The target is a cytoplasmic protein from Ferrimonas.

Target sequence: MSDNISQSAPIESIAAYLKQVHGYDQARAWQEAETVVAEFKKMQRLGYIQGWYFDEQGHLDLIPSDDVLHRLGNK

Starting antibody Fv, numbered sequentially along each chain: VH: EVQLVQSGAEVKKPGSSVKVSCKASGGSSDDEAISWVRQAPGQGLEWMGGIILDLDIANYAQKFQGRVTITADESTSTAYMELSSLRSEDTAVYYCARSDVADRHLFDSWGQGTLVTVSS VL: NFMLTQPHSVSESPGKTVTISCTRSSGSIGSKWVYWYQQRPGSAPTTVIYRDDQRPSGVPDRFSGSIDSSSNSASLTISGLKTEDEADYYCQSEVGWWSGPVFGGGTKLTVL

Predicted structure:
Amino acid sequence: MSDNISQSAPIESIAAYLKQVHGYDQARAWQEAETVVAEFKKMQRLGYIQGWYFDEQGHLDLIPSDDVLHRLGNK
Amino acid sequence: EVQLVQSGAEVKKPGSSVKVSCKASGGSSDDEAISWVRQAPGQGLEWMGGIILDLDIANYAQKFQGRVTITADESTSTAYMELSSLRSEDTAVYYCARSDVADRHLFDSWGQGTLVTVSS
Amino acid sequence: NFMLTQPHSVSESPGKTVTISCTRSSGSIGSKWVYWYQQRPGSAPTTVIYRDDQRPSGVPDRFSGSIDSSSNSASLTISGLKTEDEADYYCQSEVGWWSGPVFGGGTKLTVL
């Protein structure tokens, strides 16, 4: 896929997203954002994803690794 | 071939919680995802969330965030969905569905469904 | 997010051909795979088309899927219609791998 995503969305953006969509207060939003980032980093470390981003409609999404993208394209 | 067997029907009161199980058998256990999809009577299909079994990482549709918890026990190949603060509009058949992580939203096997009735 | 709109019901006689549409409200229908599920009363859904136009093993070749970029829609076509094809049919696509699938509202097919 495109390599124009050189880094994943920062934790601050994820915290802001969680406040907006789930109504968390600031402290809860930061706590949950730390959890989400830790989970995404685990997936990245294990080779499932390349990173994470916010799409044009503001949804948090993952960028599959090249290996995962290859399997999808083969089918 | 993967087969999914779900726990039996439940009758619940508003405000309570329900926990439905989904046991997978007969397939490769690596790179499996389990999703939960519900269907209210006479209505369409609605994704609630899912879990990647061997990573124990779950996420949820925005509508259900805060009320649903999806967990798994990899040693028994069983996923669980717990829905709290039940309301009458939560009456539905709850399905688990299996996919390969690489094509997470191709649900290639479905459980038989679990009817949850929430009555006042 | 986007919606997938299907006709609420369609009907056709045995031996004829029916087409069930699935129109995407925003973004290109071709940007993500489309899947089709058949659901008979009291049963779980089963896949009849995956990845736009592929048939799982055991699904008759009279079932076919297609994409129409100009109408931003997917279609399930069932030729040689049989009474056993009477069921609800759902199209499905996705917002993304993490964000989840999107289901169409379903189409009740009656074979008369």

All structures and binding effects described here are computed, not measured.

## Mutant 1

Heavy-chain I57L, in CDR-H2, weakens predicted binding relative to the starting design, which remains the reference. The isoleucine lies against target helix residues E39, K42 and M43, whereas the leucine cannot be placed reliably. The branching of the side chain may therefore matter as well as its hydrophobicity.

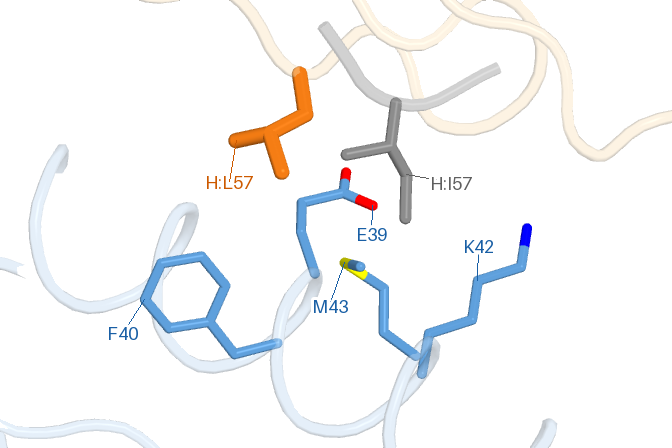
Heavy-chain I57L, with the old side chain in gray, the new one in orange and target E39, F40, K42 and M43 in blue. These views use one predicted model apiece and draw its polar contacts as dashes; the discussion ignores those that don't recur across predictions.

## Mutant 2

Heavy-chain D31Q, in CDR-H1, leaves predicted binding essentially unchanged and is not kept. Aspartate hydrogen-bonds to target Y48; the longer glutamine rests against Y48 and bonds to target R71, which also gains a salt bridge with heavy-chain D100. The two arrangements appear roughly equivalent.

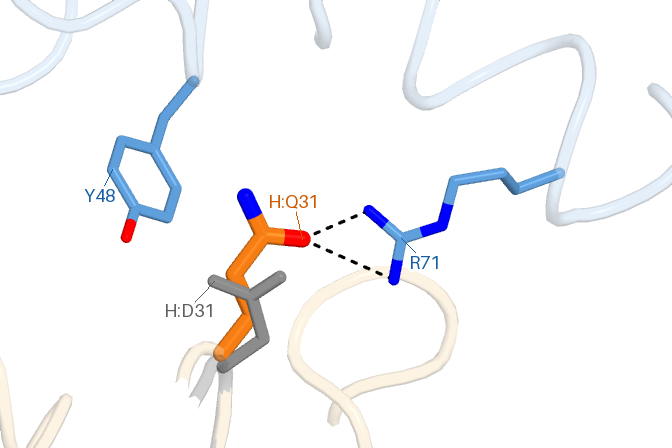
Heavy-chain D31Q with target Y48 and R71.

## Mutant 3

With light-chain K32R, in CDR-L1, predicted binding is much stronger, and this mutant becomes the reference. Lysine has no stable target contact, and arginine only grazes target K75. Light-chain S99 gains two hydrogen bonds to target D61, while light-chain W97 and W98 lose packing on target M43 and F40, respectively. The benefit may be indirect, since the arginine's own contact hardly explains it.

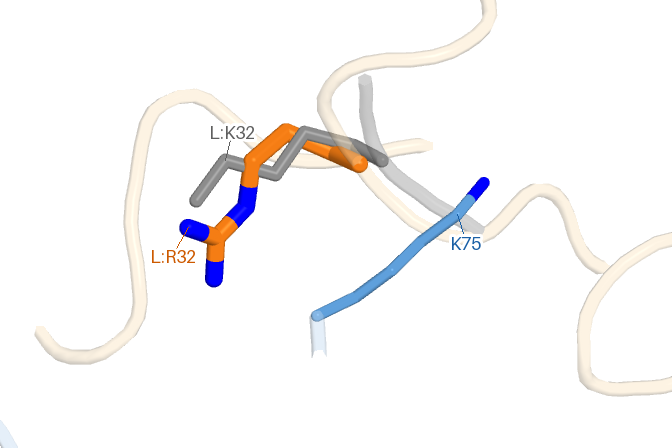
Light-chain K32R with target K75.

## Mutant 4

Light-chain W33F, in CDR-L1, comes out far behind the reference in the prediction. Phenylalanine retains packing on target L72 and K75, but loses target G73 and lacks the ring NH needed to hydrogen-bond to the L72 backbone. Bonds from light-chain R51 to the target R71 backbone and from light-chain S99 to target D61 also disappear. In this background, the losses may outweigh gains that include a salt bridge from light-chain R32 to D61.

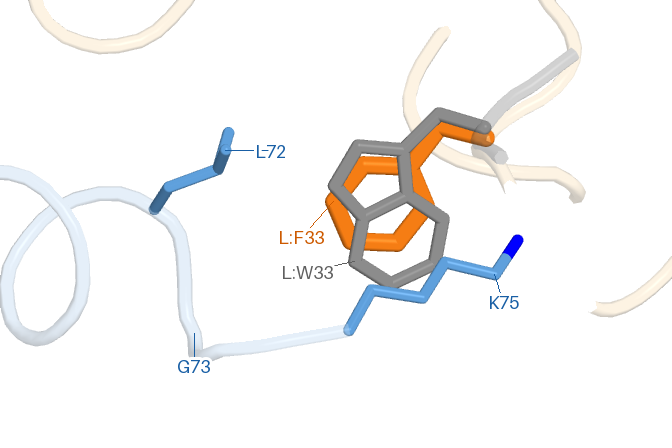
Light-chain W33F with target L72, G73 and K75.

## Mutant 5

Predicted binding is weaker for light-chain W33F+E94Y. Phenylalanine again gives up the bond to the target L72 backbone, and the CDR-L3 tyrosine, replacing a glutamate with no stable contact, merely brushes target K75. Light-chain R51 loses its packing on L72 and light-chain S99 its bond to target L60, apparently with little compensation.

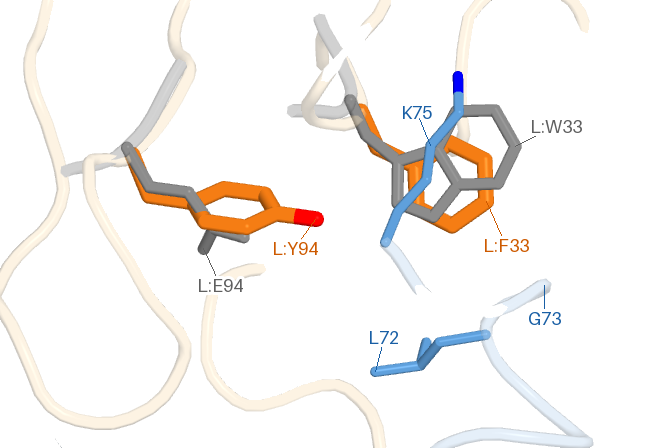
Light-chain W33F+E94Y with target L72, G73 and K75.

## Mutant 6

Light-chain W97Y, in CDR-L3, falls behind in the prediction. Tryptophan spans target I49, L62 and P64, of which tyrosine reaches only L62, although the backbone hydrogen bond to target D61 persists. The smaller, more polar ring probably covers this hydrophobic patch less well. Light-chain S99 also loses a bond to D61.

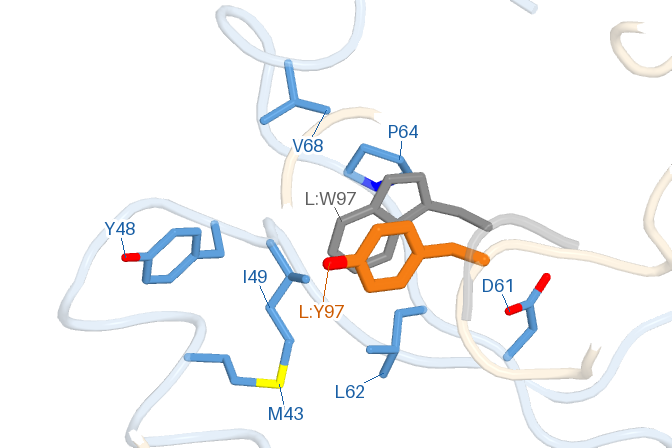
Light-chain W97Y with target residues including I49, D61, L62 and P64.

## Mutant 7

Heavy-chain A102Q+D103L, in CDR-H3, makes predicted binding much weaker. Position 102 trades packing on target R71 for target Y48, and position 103 loses its contact with target L72. Releasing this target helix is a plausible cause, but the two edits cannot be separated.

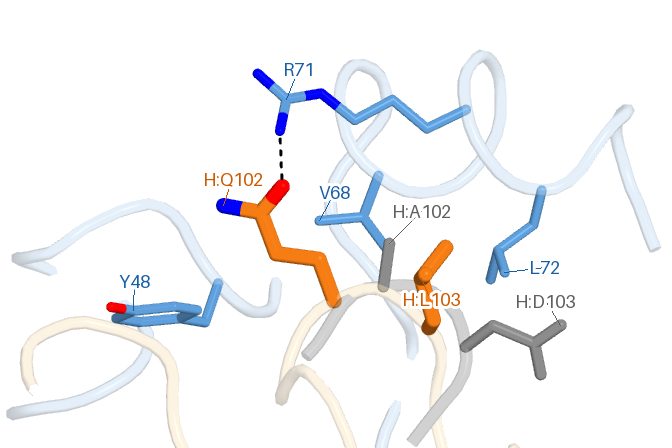
Heavy-chain A102Q+D103L with target Y48, V68, R71 and L72.

## Mutant 8

Heavy-chain D100E + light-chain W33F comes out ahead in the prediction, and both edits join light-chain K32R in the reference. In CDR-H3, the aspartate's salt bridge to target R71 gives way to a marginal glutamate contact, while phenylalanine again forfeits the bond to target L72. Heavy-chain D31 gains packing on target Y48, but the contact changes are mostly losses and do not explain the result.

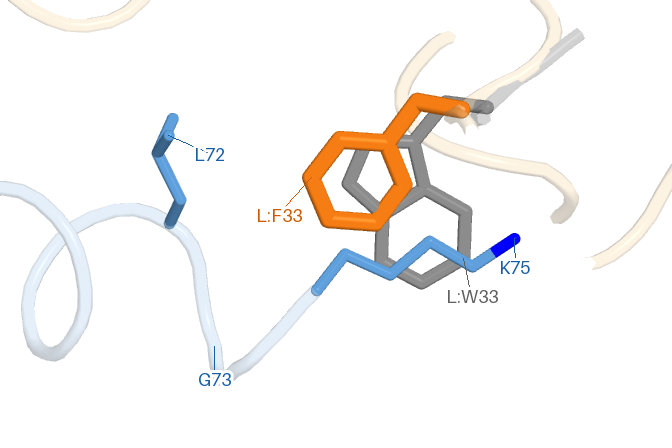
Light-chain W33F with target L72, G73 and K75.

## Mutant 9

Predicted binding is much weaker with light-chain R51M, in CDR-L2. Arginine donates a hydrogen bond to the backbone of target L72, near the end of a helix, where exposed carbonyls generally suit a positive donor. Methionine offers neither charge nor donor, which may explain the result, although its modelled position is uncertain.

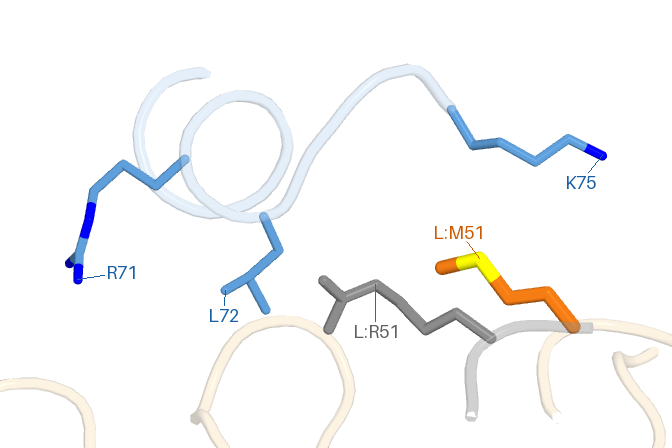
Light-chain R51M with target R71, L72 and K75.

## Mutant 10

Heavy-chain V101I + light-chain S99Q trails the reference in the prediction. In CDR-H3, isoleucine meets target Y48 as valine does. In CDR-L3, serine hydrogen-bonds to the target L60 backbone and twice to target D61; glutamine bonds to target D55 and D61 but loses both backbone-mediated bonds. The longer side chain may fit this strand less closely.

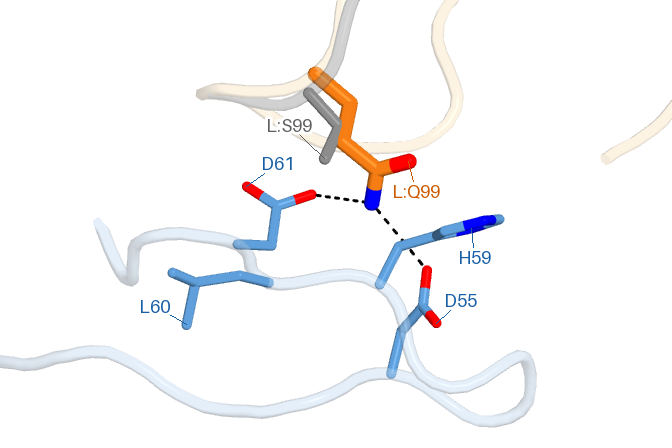
Light-chain S99Q with target D55, H59, L60 and D61.

## Mutant 11

For heavy-chain D30K + light-chain W97Y, predicted binding is much weaker. Heavy-chain position 30, in CDR-H1, has no stable target contact with either charge. Tyrosine loses the tryptophan's contacts with target I49, P64 and V68, and light-chain S99 loses both bonds to target D61. These losses probably contribute, while the contacts reveal no role for the charge reversal.

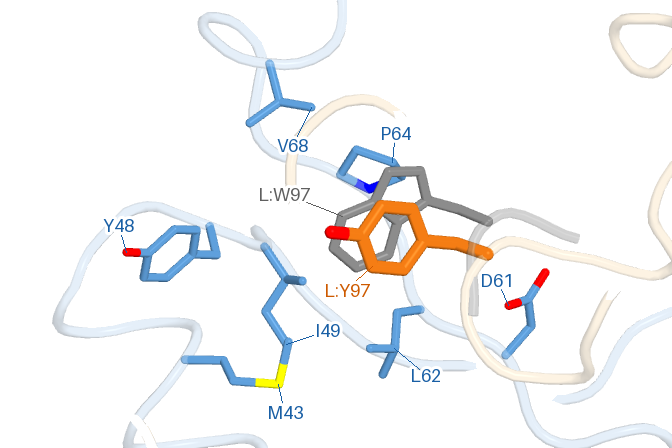
Light-chain W97Y with target residues including I49, D61, P64 and V68.

## Mutant 12

Heavy-chain D30K + light-chain S99Q comes out behind in the prediction. The lysine again finds no lasting partner, and glutamine rearranges the hydrogen bonds as in mutant 10. The shared outcome points to S99Q, although neither mutant isolates it.

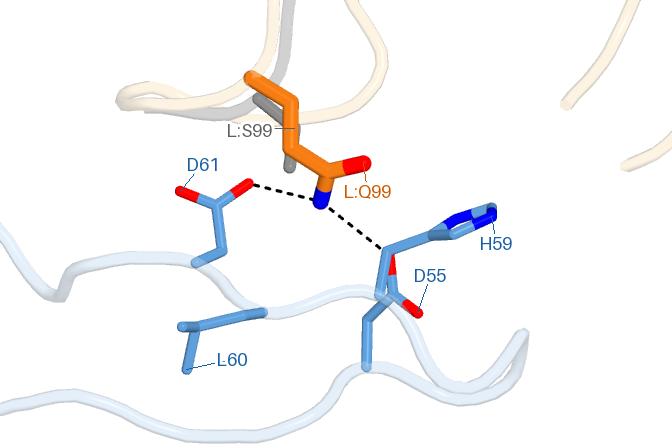
Light-chain S99Q with target D55, H59, L60 and D61.

## Mutant 13

Heavy-chain V101I + light-chain V95A gives much weaker predicted binding. Isoleucine preserves the contact with target Y48. In CDR-L3, valine rests on target H59, whereas alanine only skims target D55 and D61, and light-chain S99 loses its backbone bond to D61. Valine may help seat the loop against the strand, though a contribution from V101I cannot be excluded.

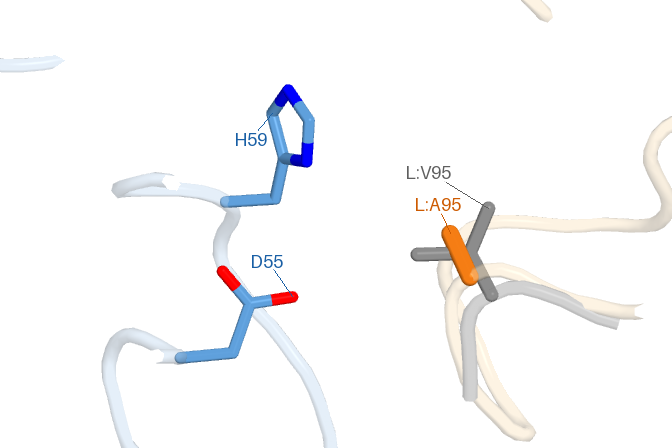
Light-chain V95A with target D55 and H59.

## Mutant 14

Light-chain W97Y, made alone on the current reference, weakens predicted binding. Contacts with target I49, P64 and V68 disappear, along with both bonds from light-chain S99 to target D61. New contacts, including heavy-chain I52 against target M43, apparently do not compensate. The larger drop in mutant 11 suggests that heavy-chain D30K adds a cost there.

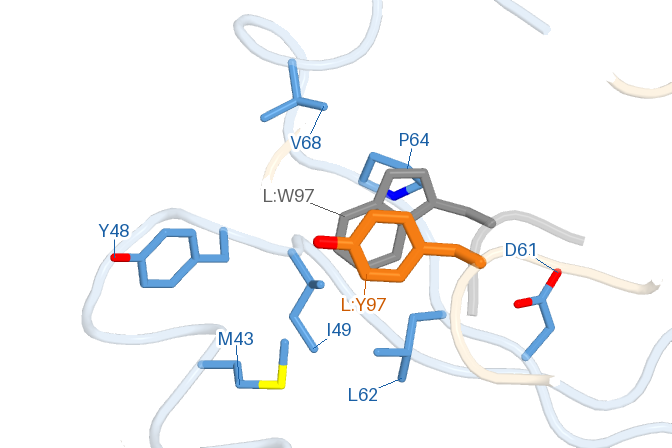
Light-chain W97Y with target residues including M43, I49, P64 and V68.

## Mutant 15

The prediction places light-chain G30S+W97Y behind the reference. In CDR-L1, serine turns the glycine's faint contact with target K75 into a backbone hydrogen bond. Tyrosine again covers only target L62 within the hydrophobic patch, and the added bond seems insufficient to offset this.

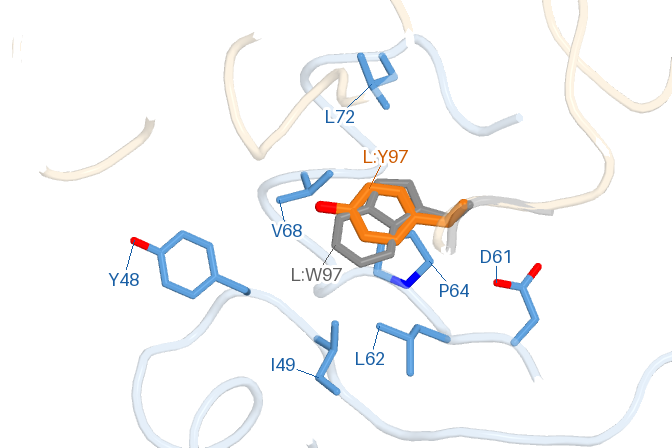
Light-chain W97Y with target residues including I49, L62, P64 and V68.

## Mutant 16

The light-chain reversion F33W is about level with the reference in the prediction, so F33 stays. Tryptophan recovers the bond to the target L72 backbone and the contact with target G73, while heavy-chain D31 loses packing on target Y48. Either ring thus appears acceptable alongside heavy-chain E100. This suggests that D100E accounts for the gain in mutant 8, and that the cost of W33F depends on its background.

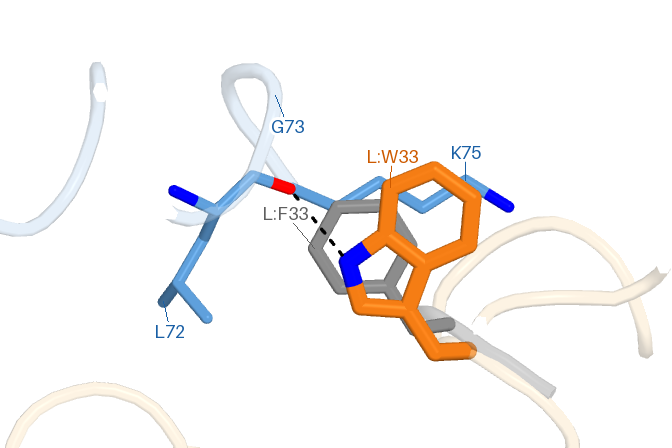
Light-chain F33W with target L72, G73 and K75.

## Mutant 17

Predicted binding is weaker with heavy-chain V101W + light-chain R51W. The heavy-chain tryptophan keeps target Y48 and also reaches target V68, but the light-chain tryptophan only brushes target R71 and L72. Loss of the arginine's bond to the L72 backbone is a likely cause, consistent with mutant 9, though neither edit is tested alone.

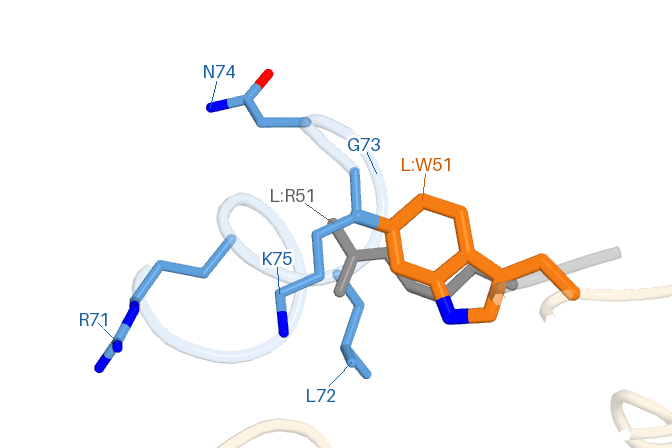
Light-chain R51W with target R71, L72, G73, N74 and K75.

## Mutant 18

Light-chain S99Q alone comes out behind in the prediction. Glutamine reaches target D55 and lies against target H59 and D61, but the serine's backbone-mediated bonds to target L60 and D61 are lost, as is the packing of light-chain V95 on H59. The strand appears to prefer a short polar residue, and this edit could suffice to explain mutants 10 and 12.

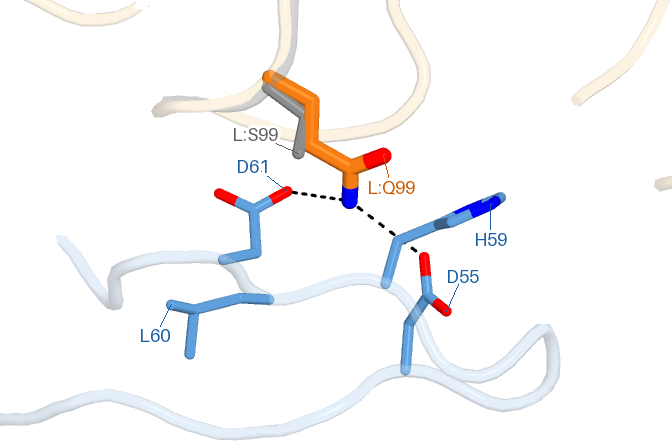
Light-chain S99Q with target D55, H59, L60 and D61.

## Final design and target preferences

The best design is mutant 8, carrying heavy-chain D100E and light-chain K32R+W33F. Its predicted binding is much stronger than that of the starting design, and its interface is modelled with moderate confidence.

Final sequence: VH: EVQLVQSGAEVKKPGSSVKVSCKASGGSSDDEAISWVRQAPGQGLEWMGGIILDLDIANYAQKFQGRVTITADESTSTAYMELSSLRSEDTAVYYCARSEVADRHLFDSWGQGTLVTVSS VL: NFMLTQPHSVSESPGKTVTISCTRSSGSIGSRFVYWYQQRPGSAPTTVIYRDDQRPSGVPDRFSGSIDSSSNSASLTISGLKTEDEADYYCQSEVGWWSGPVFGGGTKLTVL

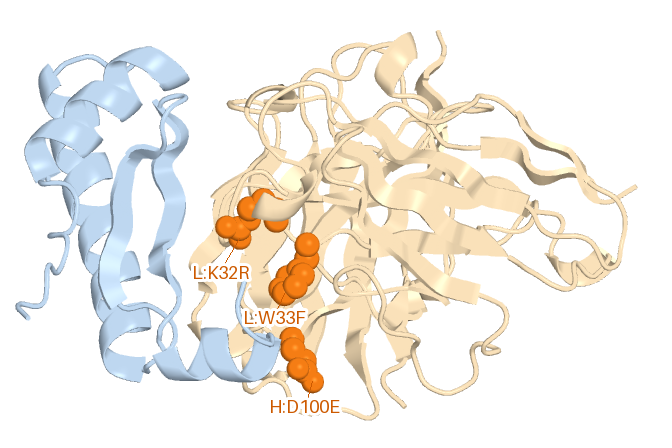
The final complex, with the target in pale blue, the binder in pale orange and side chains that differ from the start as orange spheres.

The predictions favor a CDR-L3 fitted closely to the target strand from H59 to L62. This means light-chain valine at 95 against H59, tryptophan at 97 across target I49, L62, P64 and V68, and a small serine at 99 bonding to L60 and D61. Light-chain W98, never varied, adds packing on target M43 and L62.

Near the target's C-terminus, they favor light-chain arginine at 51 as a donor to the backbone. Light-chain R32 and heavy-chain E100 are also favored despite little direct contact, and with both present, light-chain position 33 accepts phenylalanine or tryptophan. Hydrophobic heavy-chain L55, I57 and V101 cover target M43, L46 and Y48, with isoleucine preferred to leucine at 57.

The predictions disfavor shrinking light-chain W97, lengthening light-chain S99 and replacing light-chain R51 with a hydrophobic residue, as well as the pairs heavy-chain A102Q+D103L and heavy-chain V101I + light-chain V95A.